User: What is the target, and where does the binder sit on it?

Expert: It is a CRM domain-containing protein, possibly just one domain of it, from an endosymbiont of Galathealinum brachiosum. The site takes in a helix, a neighbouring strand and nearby loops. All structures and effects here are predictions, and none comes from a binding measurement.

User: The target sequence is MPLSKPQMKHLVSLTHNLKAVIMIGQNGLTENILKELEIALDFHELVKIKIASGDKGTLNQIIEQLIHKTSAEKVKAIGKTLTLFRRNTQKPKIDLPKR

The starting binder, a nanobody, is QVQLVETGGGLVQAGGSLRLSCVASGGTFEIYNMGWFRQAPGKERDFVAGINLRRGSTYYQDSVKGRFTISRDNAKNTVYLQMNSLKPEDTAVYYCKALIKDYSNPLVGQAVWGRGTLVTVSS

Backbone model:
């Protein structure tokens, strides 16, 4: 189910407290980094990622790959930092406002 | 303040084995994922092995599959890396990484790193 505008606004407000748990370096997005991200998304739902890739074109391609492979929603992307949200319907973690 | 301490590094001949340990201590936290990374001189820190502590599933870099085994001690916040059939290219500083939930700030996930333990594999 897509996030409503109030729900997205709530998630954005939470991003300032987050620390990056995943770092994507010069080797780019690997299958093992993706497995780690899947675990973090299932556990936290809202996950901050630092992408230390060289140029903006490569950065944007990595962001697109992450969203596509995880089916997560982009909450915030500033500089080399990306925050993703994916609802864990089995064990929800973050209280979202009503739609 | 969560700390990770690695032990078990050393010098070993090719074909030999080592067992690394990573002990987590300090603070009030839940560890839900642990992994091993390694860094050879002049190179980026690279993934080796990981374990999802909630499900028990493990995952490995292709180059170490079948040679390295990650495991945990259920009674402790401890994770092991059994390294068999070691090769000179396995020479690196090995770092433990934990993904944690801090119970005092439960929305904040954190990555915590150890200080590393040197593994040297000679031919």
């Amino acid at each position: 189910m897509p996030l409503s505008k109030p729900q997205m606004k709530h998630l954005v407000s939470l991003t300032h407290n987050l620390k990056a748990v995943i770092m994507i370096g010069q080797n780019g997005l690997t299958e093992n980094i993706l497995k780690e991200l899947e675990i973090a998304l299932d556990f936290h739902e809202l996950v901050k990622i630092k992408i230390a890739s060289g140029d903006k074109g490569t950065l944007n391609q990595i962001i697109e790959q992450l969203i596509h492979k995880t089916s997560a929603e982009k909450v915030k992307a500033i500089g080399k930092t990306l925050t993703l949200f994916r609802r864990n319907t089995q064990k929800p973690k973050i209280d979202l406002p009503k739609r | 303040q969560v700390q990770l301490v690695e032990t078990g590094g050393g010098l070993v001949q090719a074909g030999g084995s080592l067992r690394l340990s990573c002990v987590a201590s300090g603070g009030t936290f839940e560890i839900y994922n642990m992994g091993w990374f390694r860094q050879a001189p002049g190179k980026e820190r690279d993934f080796v092995a990981g374990i999802n502590l909630r499900r028990g599933s493990t995952y490995y870099q292709d180059s170490v599959k079948g040679r390295f085994t990650i495991s945990r001690d259920n009674a402790k916040n401890t994770v092991y890396l059994q390294m068999n059939s070691l090769k000179p290219e396995d020479t690196a500083v090995y770092y433990c990484k934990a993904l944690i939930k801090d119970y005092s700030n439960p929305l904040v996930g954190q990555a915590v790193w150890g200080r590393g333990t040197l593994v040297t594999v000679s031919s």

Numbering runs sequentially along each chain. What does the binder replacement G109R do to binding?

Expert: Decline, and the predicted drop is large. G109 in CDR3 only grazes the target's K19, V21 and H44. With a long, charged arginine there, this candidate has no reliable pose, and the contacts don't reveal why. The starting design remains the current lead.

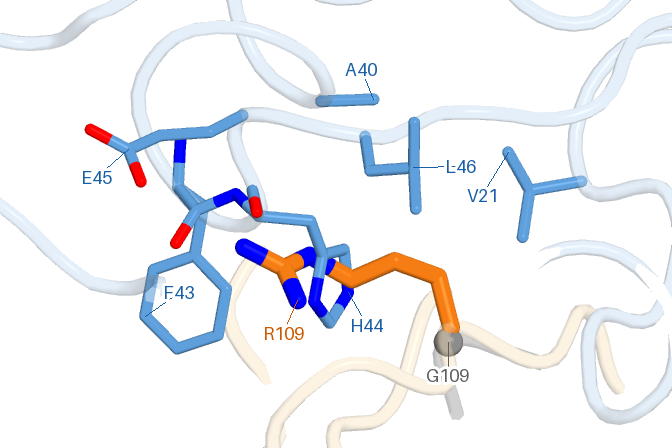
G109R laid onto the earlier pose near the target's V21, F43, H44 and L46, with the old side chain gray, the new one orange and target residues blue. The close-ups each come from a single predicted structure, whose polar contacts are dashed; the discussion ignores those that don't recur across predictions.

User: Should Y32F+K97T+G109S be avoided?

Expert: Yes, predicted binding drops sharply. Y32 in CDR1 rests against the target's I39, A40, F43 and H44 and hydrogen-bonds to H44. K97 in CDR3 forms a salt bridge with the target's E36 and a hydrogen bond to the V21 backbone. Phenylalanine lacks the hydroxyl, threonine lacks the charge and reach, and serine adds a side chain at 109. No convincing pose emerges, and any of these could be responsible.

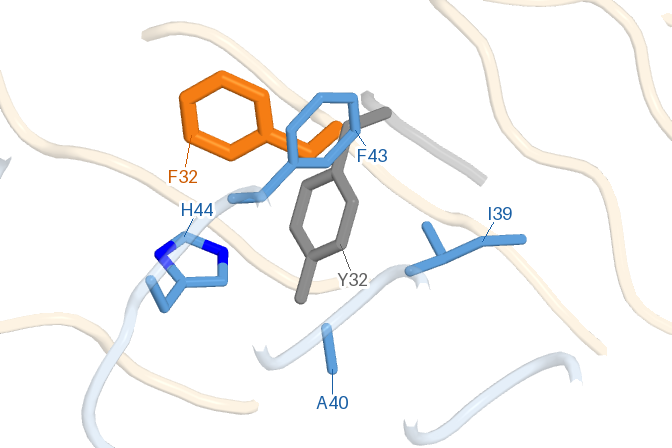
Y32F with the target's I39, A40, F43 and H44.

User: Does Y32H+Q110M+A111V leave binding unchanged?

Expert: No, computed binding goes far down. Histidine offers the target's helix a smaller, more polar ring than Y32. In CDR3, methionine replaces a glutamine lying against the target's K19, and valine adds bulk where A111 meets the target's V21. Poorer packing is plausible, but the candidate's placement is too uncertain to confirm it.

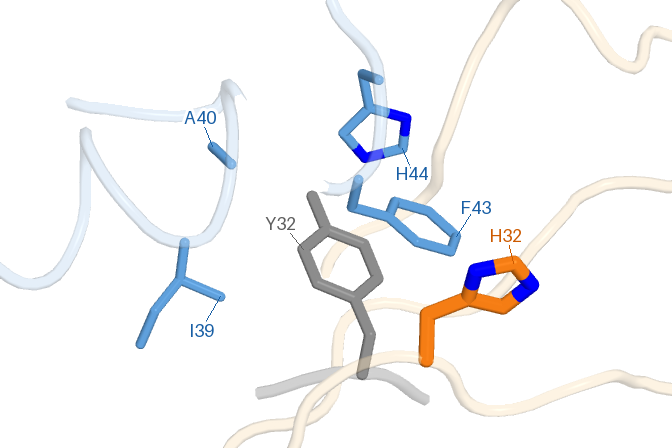
Y32H beside the target's I39, A40, F43 and H44.

User: Is the N52D version a better binder than the current lead?

Expert: Yes, it is predicted to be the better binder. Position 52 in CDR2 touches the target's I39 both before and after, so the contacts don't explain the gain. Aspartate keeps asparagine's size while adding a negative charge, which might steady a loop that also carries the binder's R54 and R55. This candidate becomes the current lead.

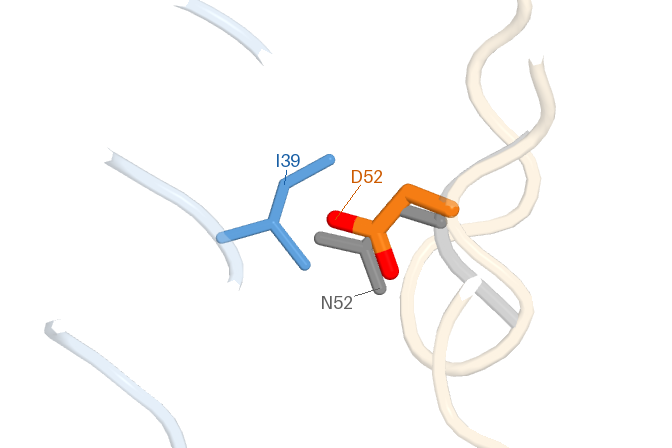
N52D next to the target's I39.

User: In which direction does Y32L+K97R+L107R shift affinity?

Expert: Downward; predicted affinity falls steeply. Leucine gives up Y32's ring and its hydrogen bond to the target's H44. Arginine keeps K97's charge but presents it to the target's E36 in a different shape. L107 in CDR3 only brushes the target's L18, H44, K93 and I94, and an arginine there might repel K93. Without a dependable pose, these remain possibilities.

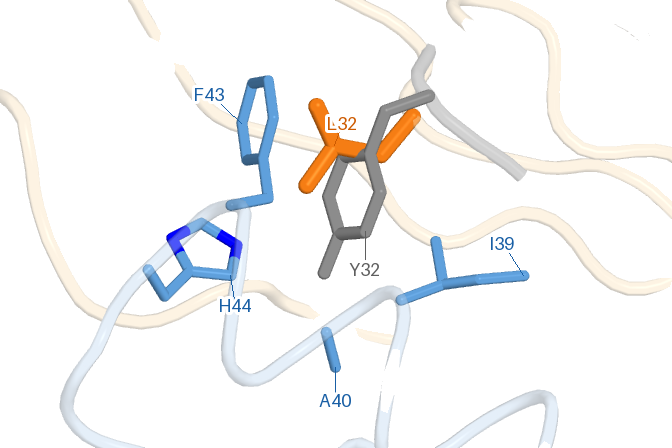
Y32L superimposed on the earlier pose, with the target's I39, A40, F43 and H44.

User: Does E30Y+V108P+A111L push affinity up or down?

Expert: Down, by a wide predicted margin. E30 in CDR1 leans on the target's F43, V108 in CDR3 on its N17 and L18, and A111 on its V21. Tyrosine and leucine need more room, while proline restricts the backbone. Crowding or a reshaped loop could be why the candidate finds no clear position.

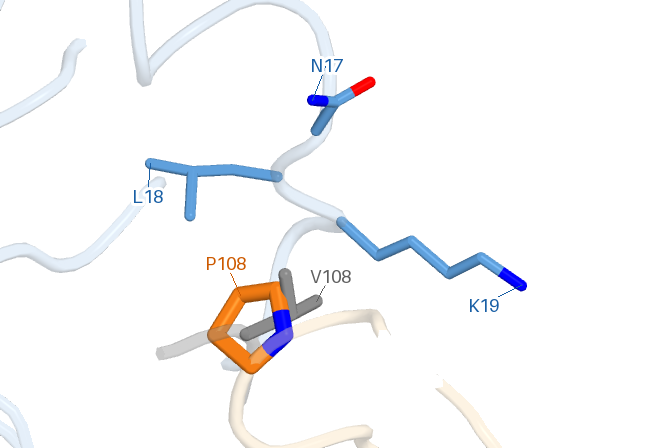
V108P overlaid on the earlier pose near the target's N17, L18 and K19.

User: How would you sum up the effect of E30I+R54P+V108Y?

Expert: A large predicted decline, with no trustworthy pose. The binder's E30 and R54 both contact the target's F43, so this candidate alters two of that ring's partners. Proline removes a positive charge near the target's K91 and K93, but may distort CDR2. Tyrosine also adds bulk beside the target's N17 and L18.

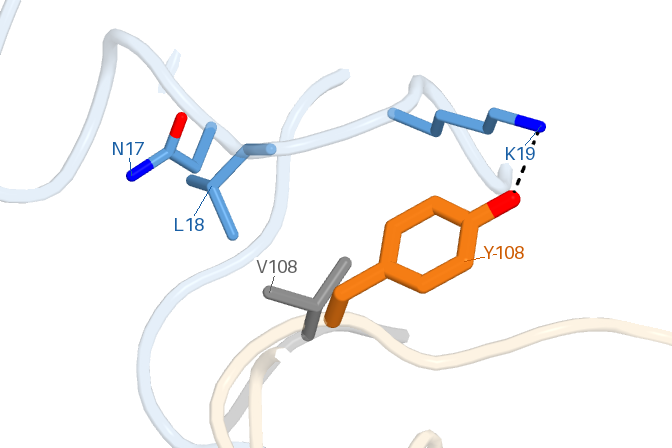
V108Y with the target's N17, L18 and K19.

User: Should K101Q+V108D+G109R be avoided?

Expert: No, it greatly boosts predicted binding. In CDR3, K101 contacts only the target's F43, whereas Q101 also rests against H44 and hydrogen-bonds to it. D108 gives up valine's contacts with the target's N17 and L18 and makes no lasting new ones. R109 now lies along the target's L18, V21 and H44 and hydrogen-bonds to the L46 backbone.

G109R alone fares badly in the starting design, so its effect appears to depend on the other replacements, possibly including N52D. No single change can take the credit. This candidate becomes the current lead.

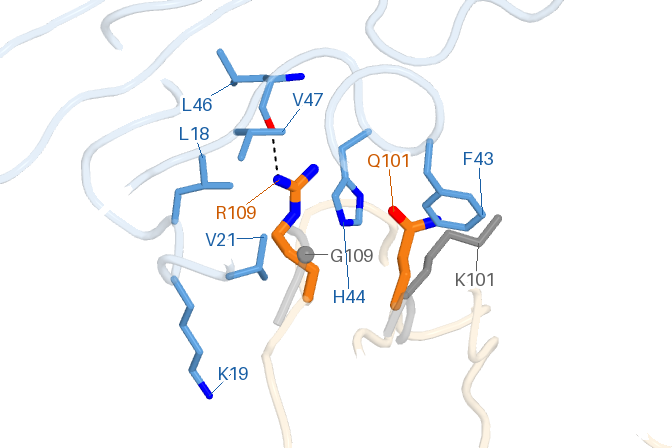
G109R and K101Q among the target's L18, V21, F43, H44 and L46.

User: Does binding stay the same with E30D+Y32N+Y59D?

Expert: No, modelled binding falls heavily. Y59 in CDR2 covers the target's N32, K35 and I39, while Y32 covers the stretch from I39 to H44. Both rings give way to small polar groups, and aspartate at 30 has less reach toward the target's F43. Lost packing on the helix probably explains why no firm pose forms.

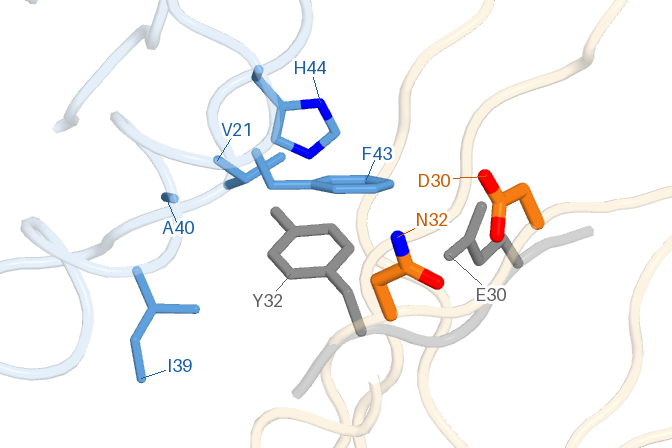
Y32N and E30D near the target's I39, A40, F43 and H44.

User: Is D52S+Y59H+A111D a better binder than the current lead?

Expert: No, it is expected to be a much poorer one, and its position is unresolved. Serine removes the favored aspartate beside the target's I39, and histidine shrinks the ring at 59. Aspartate at 111 puts a charge against the target's hydrophobic V21, which is usually costly. Their separate effects are unknown.

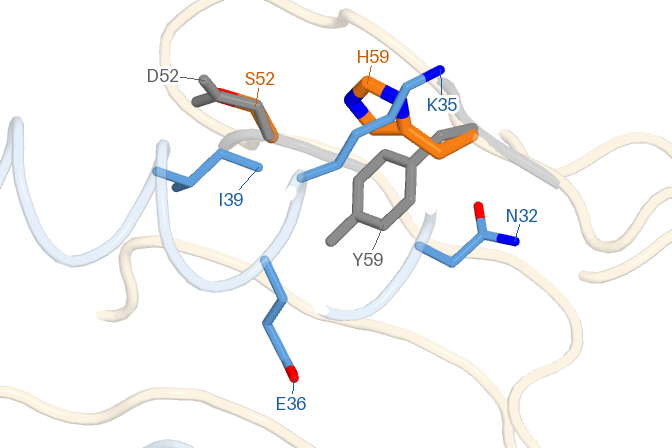
Y59H and D52S laid onto the earlier pose, with the target's N32, K35, E36 and I39.

User: Which way does R54P+R109E+Q110L move affinity?

Expert: Downward, and strongly so in the prediction. Glutamate reverses R109's charge and cannot donate a side-chain hydrogen bond to the target's L46 backbone. Proline removes the arginine resting on the target's F43. Q110 now only skims the target's K19 and V21, so leucine seems the least likely culprit, though there is no reliable pose to check.

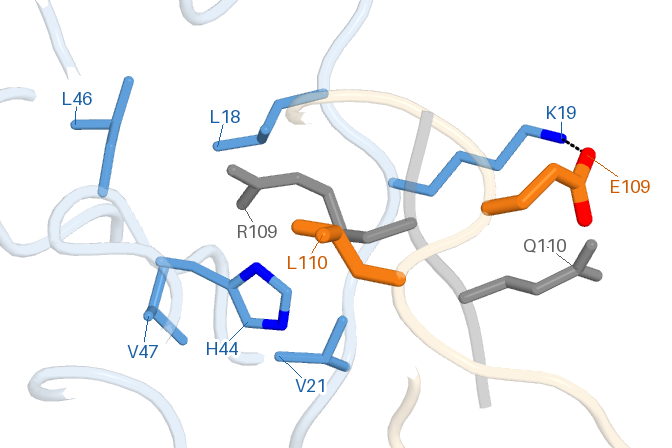
R109E and Q110L near the target's L18, K19, V21, H44 and L46.

User: Would you say D52Y sends affinity up or down?

Expert: Down, with a large computed loss. D52 sits against the target's I39, and tyrosine alone is enough to leave the binder without a credible pose. Since asparagine and aspartate both fit, the ring may simply be too big, and the lost charge may add to the cost.

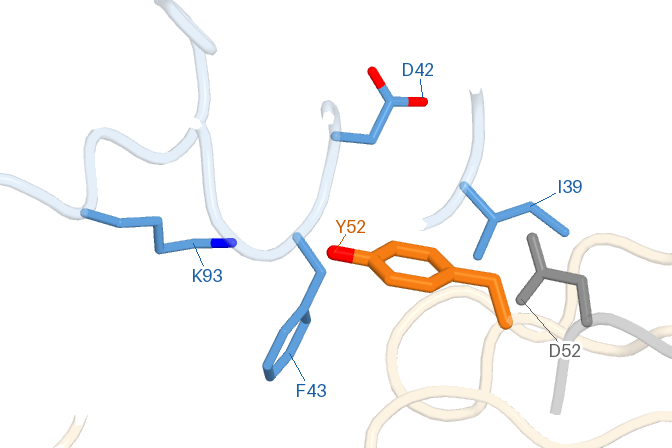
D52Y with the target's I39, D42, F43 and K93.

User: Briefly, what is the consequence of D52S+R109Y+A111G?

Expert: Decline, predicted to be severe. Serine again drops the charge beside the target's I39, and glycine removes the methyl group touching its V21. Tyrosine is a rigid substitute for the arginine that reaches the target's L46 backbone. Each could contribute to the lack of a settled pose.

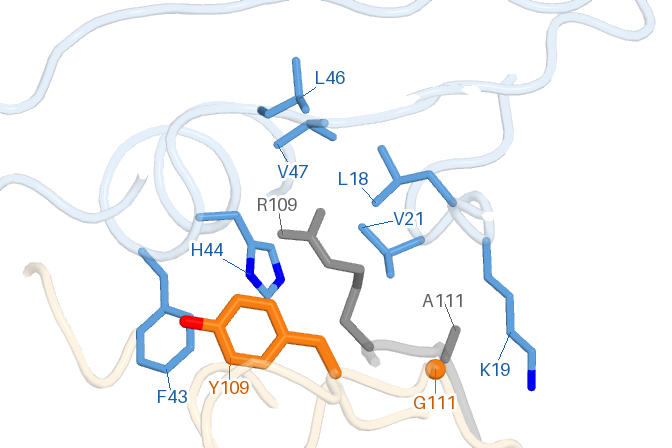
R109Y and A111G superimposed on the earlier pose, near the target's L18, V21, H44 and L46.

User: Should R109K be avoided?

Expert: Yes, predicted binding drops a long way, and no well-defined pose remains. Lysine keeps the positive charge, so charge alone seems insufficient. In the current lead, arginine's longer reach and flat guanidinium group probably let it lie against the target's L18, V21 and H44 while bonding to the L46 backbone.

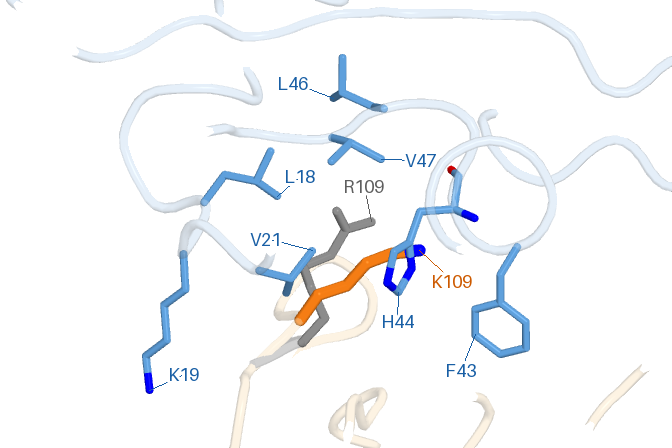
R109K overlaid on the earlier pose, with the target's L18, V21, H44 and L46.

User: Does Y59M+L99Q+R109S leave binding as it is?

Expert: No, binding is predicted to go down substantially. L99 in CDR3 nestles against the target's V21 and E36, and glutamine makes that contact polar. Methionine removes the ring over the target's N32, K35 and I39, and serine is too short to reproduce R109's contacts. Losing arginine might be enough to explain the uncertain pose, but it isn't isolated here.

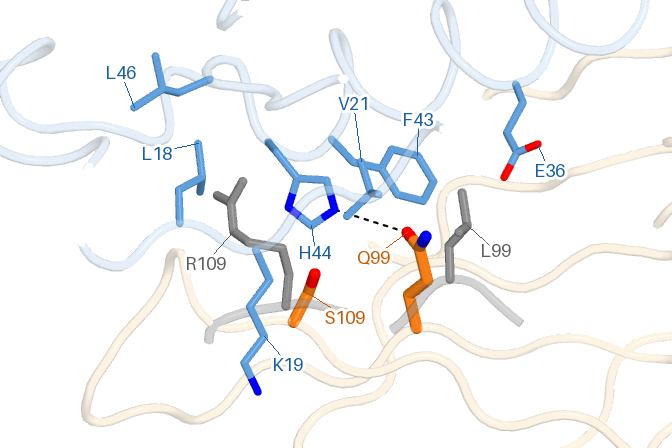
R109S and L99Q near the target's L18, V21, E36, H44 and L46.

User: Does Y32H+R54F+Y59V bind better than the current lead?

Expert: No, it is modelled as a far poorer binder. Phenylalanine at 54 could in principle stack on the target's F43 and remove the repulsion with its K93. However, both tyrosines on the helix shrink at the same time, which may outweigh any benefit. The candidate cannot be placed with confidence.

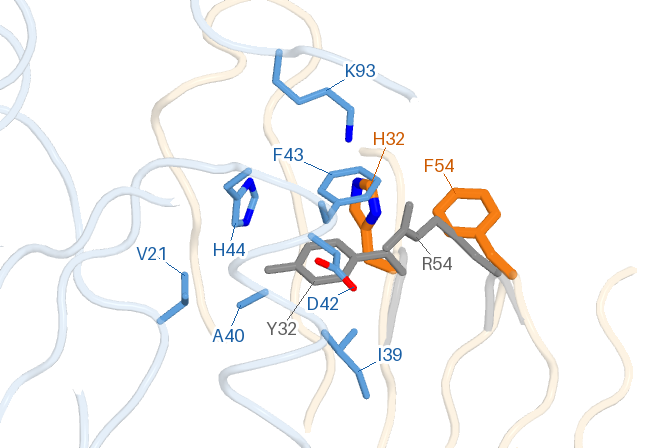
Y32H and R54F laid onto the earlier pose, near the target's I39, F43, H44 and K93.

User: Which design comes out best overall?

Expert: The one carrying N52D+K101Q+V108D+G109R, which has a confidently modelled interface and is predicted to bind far better than the start.

Its sequence is QVQLVETGGGLVQAGGSLRLSCVASGGTFEIYNMGWFRQAPGKERDFVAGIDLRRGSTYYQDSVKGRFTISRDNAKNTVYLQMNSLKPEDTAVYYCKALIQDYSNPLDRQAVWGRGTLVTVSS

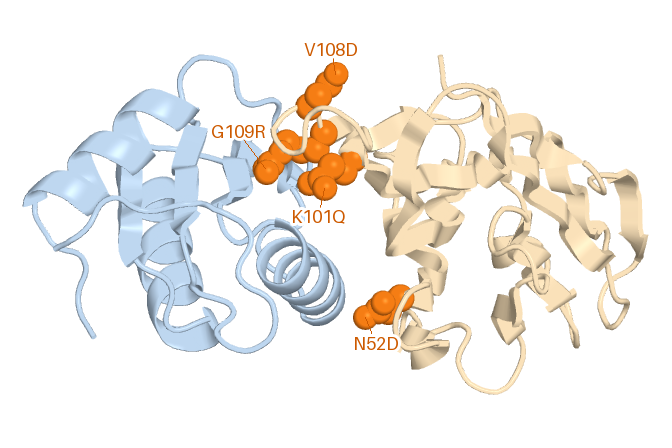
The whole final complex, with the target pale blue, the binder pale orange and the side chains that differ from the start as orange spheres.

User: What does this target want from a binder?

Expert: The predictions favor broad coverage of the target's helix. The binder's Y32 and Y59 supply aromatic rings on either side of I39, where N33 and a small, acidic D52 also sit. Its E30, R54 and Q101 contact the target's F43, and Y32 and Q101 hydrogen-bond to H44. Positive K97 and R55 pair with the target's E36 and D42. The framework helps too, with the binder's E44 at the target's Q26, and its F47 and Y60 at N32.

Around the target's V21, the favored side chains are hydrophobic L99, small A111 and an arginine at 109 that reaches the L46 backbone. That arginine succeeds in the design that also has D52, Q101 and D108.

The clearest things to avoid are tyrosine at 52, lysine in place of R109, and G109R alone in the starting design. Every candidate that changes Y32, Y59, K97 or A111 is also predicted to bind far worse, but each carries other replacements, so keeping those residues is a precaution rather than a demonstrated requirement.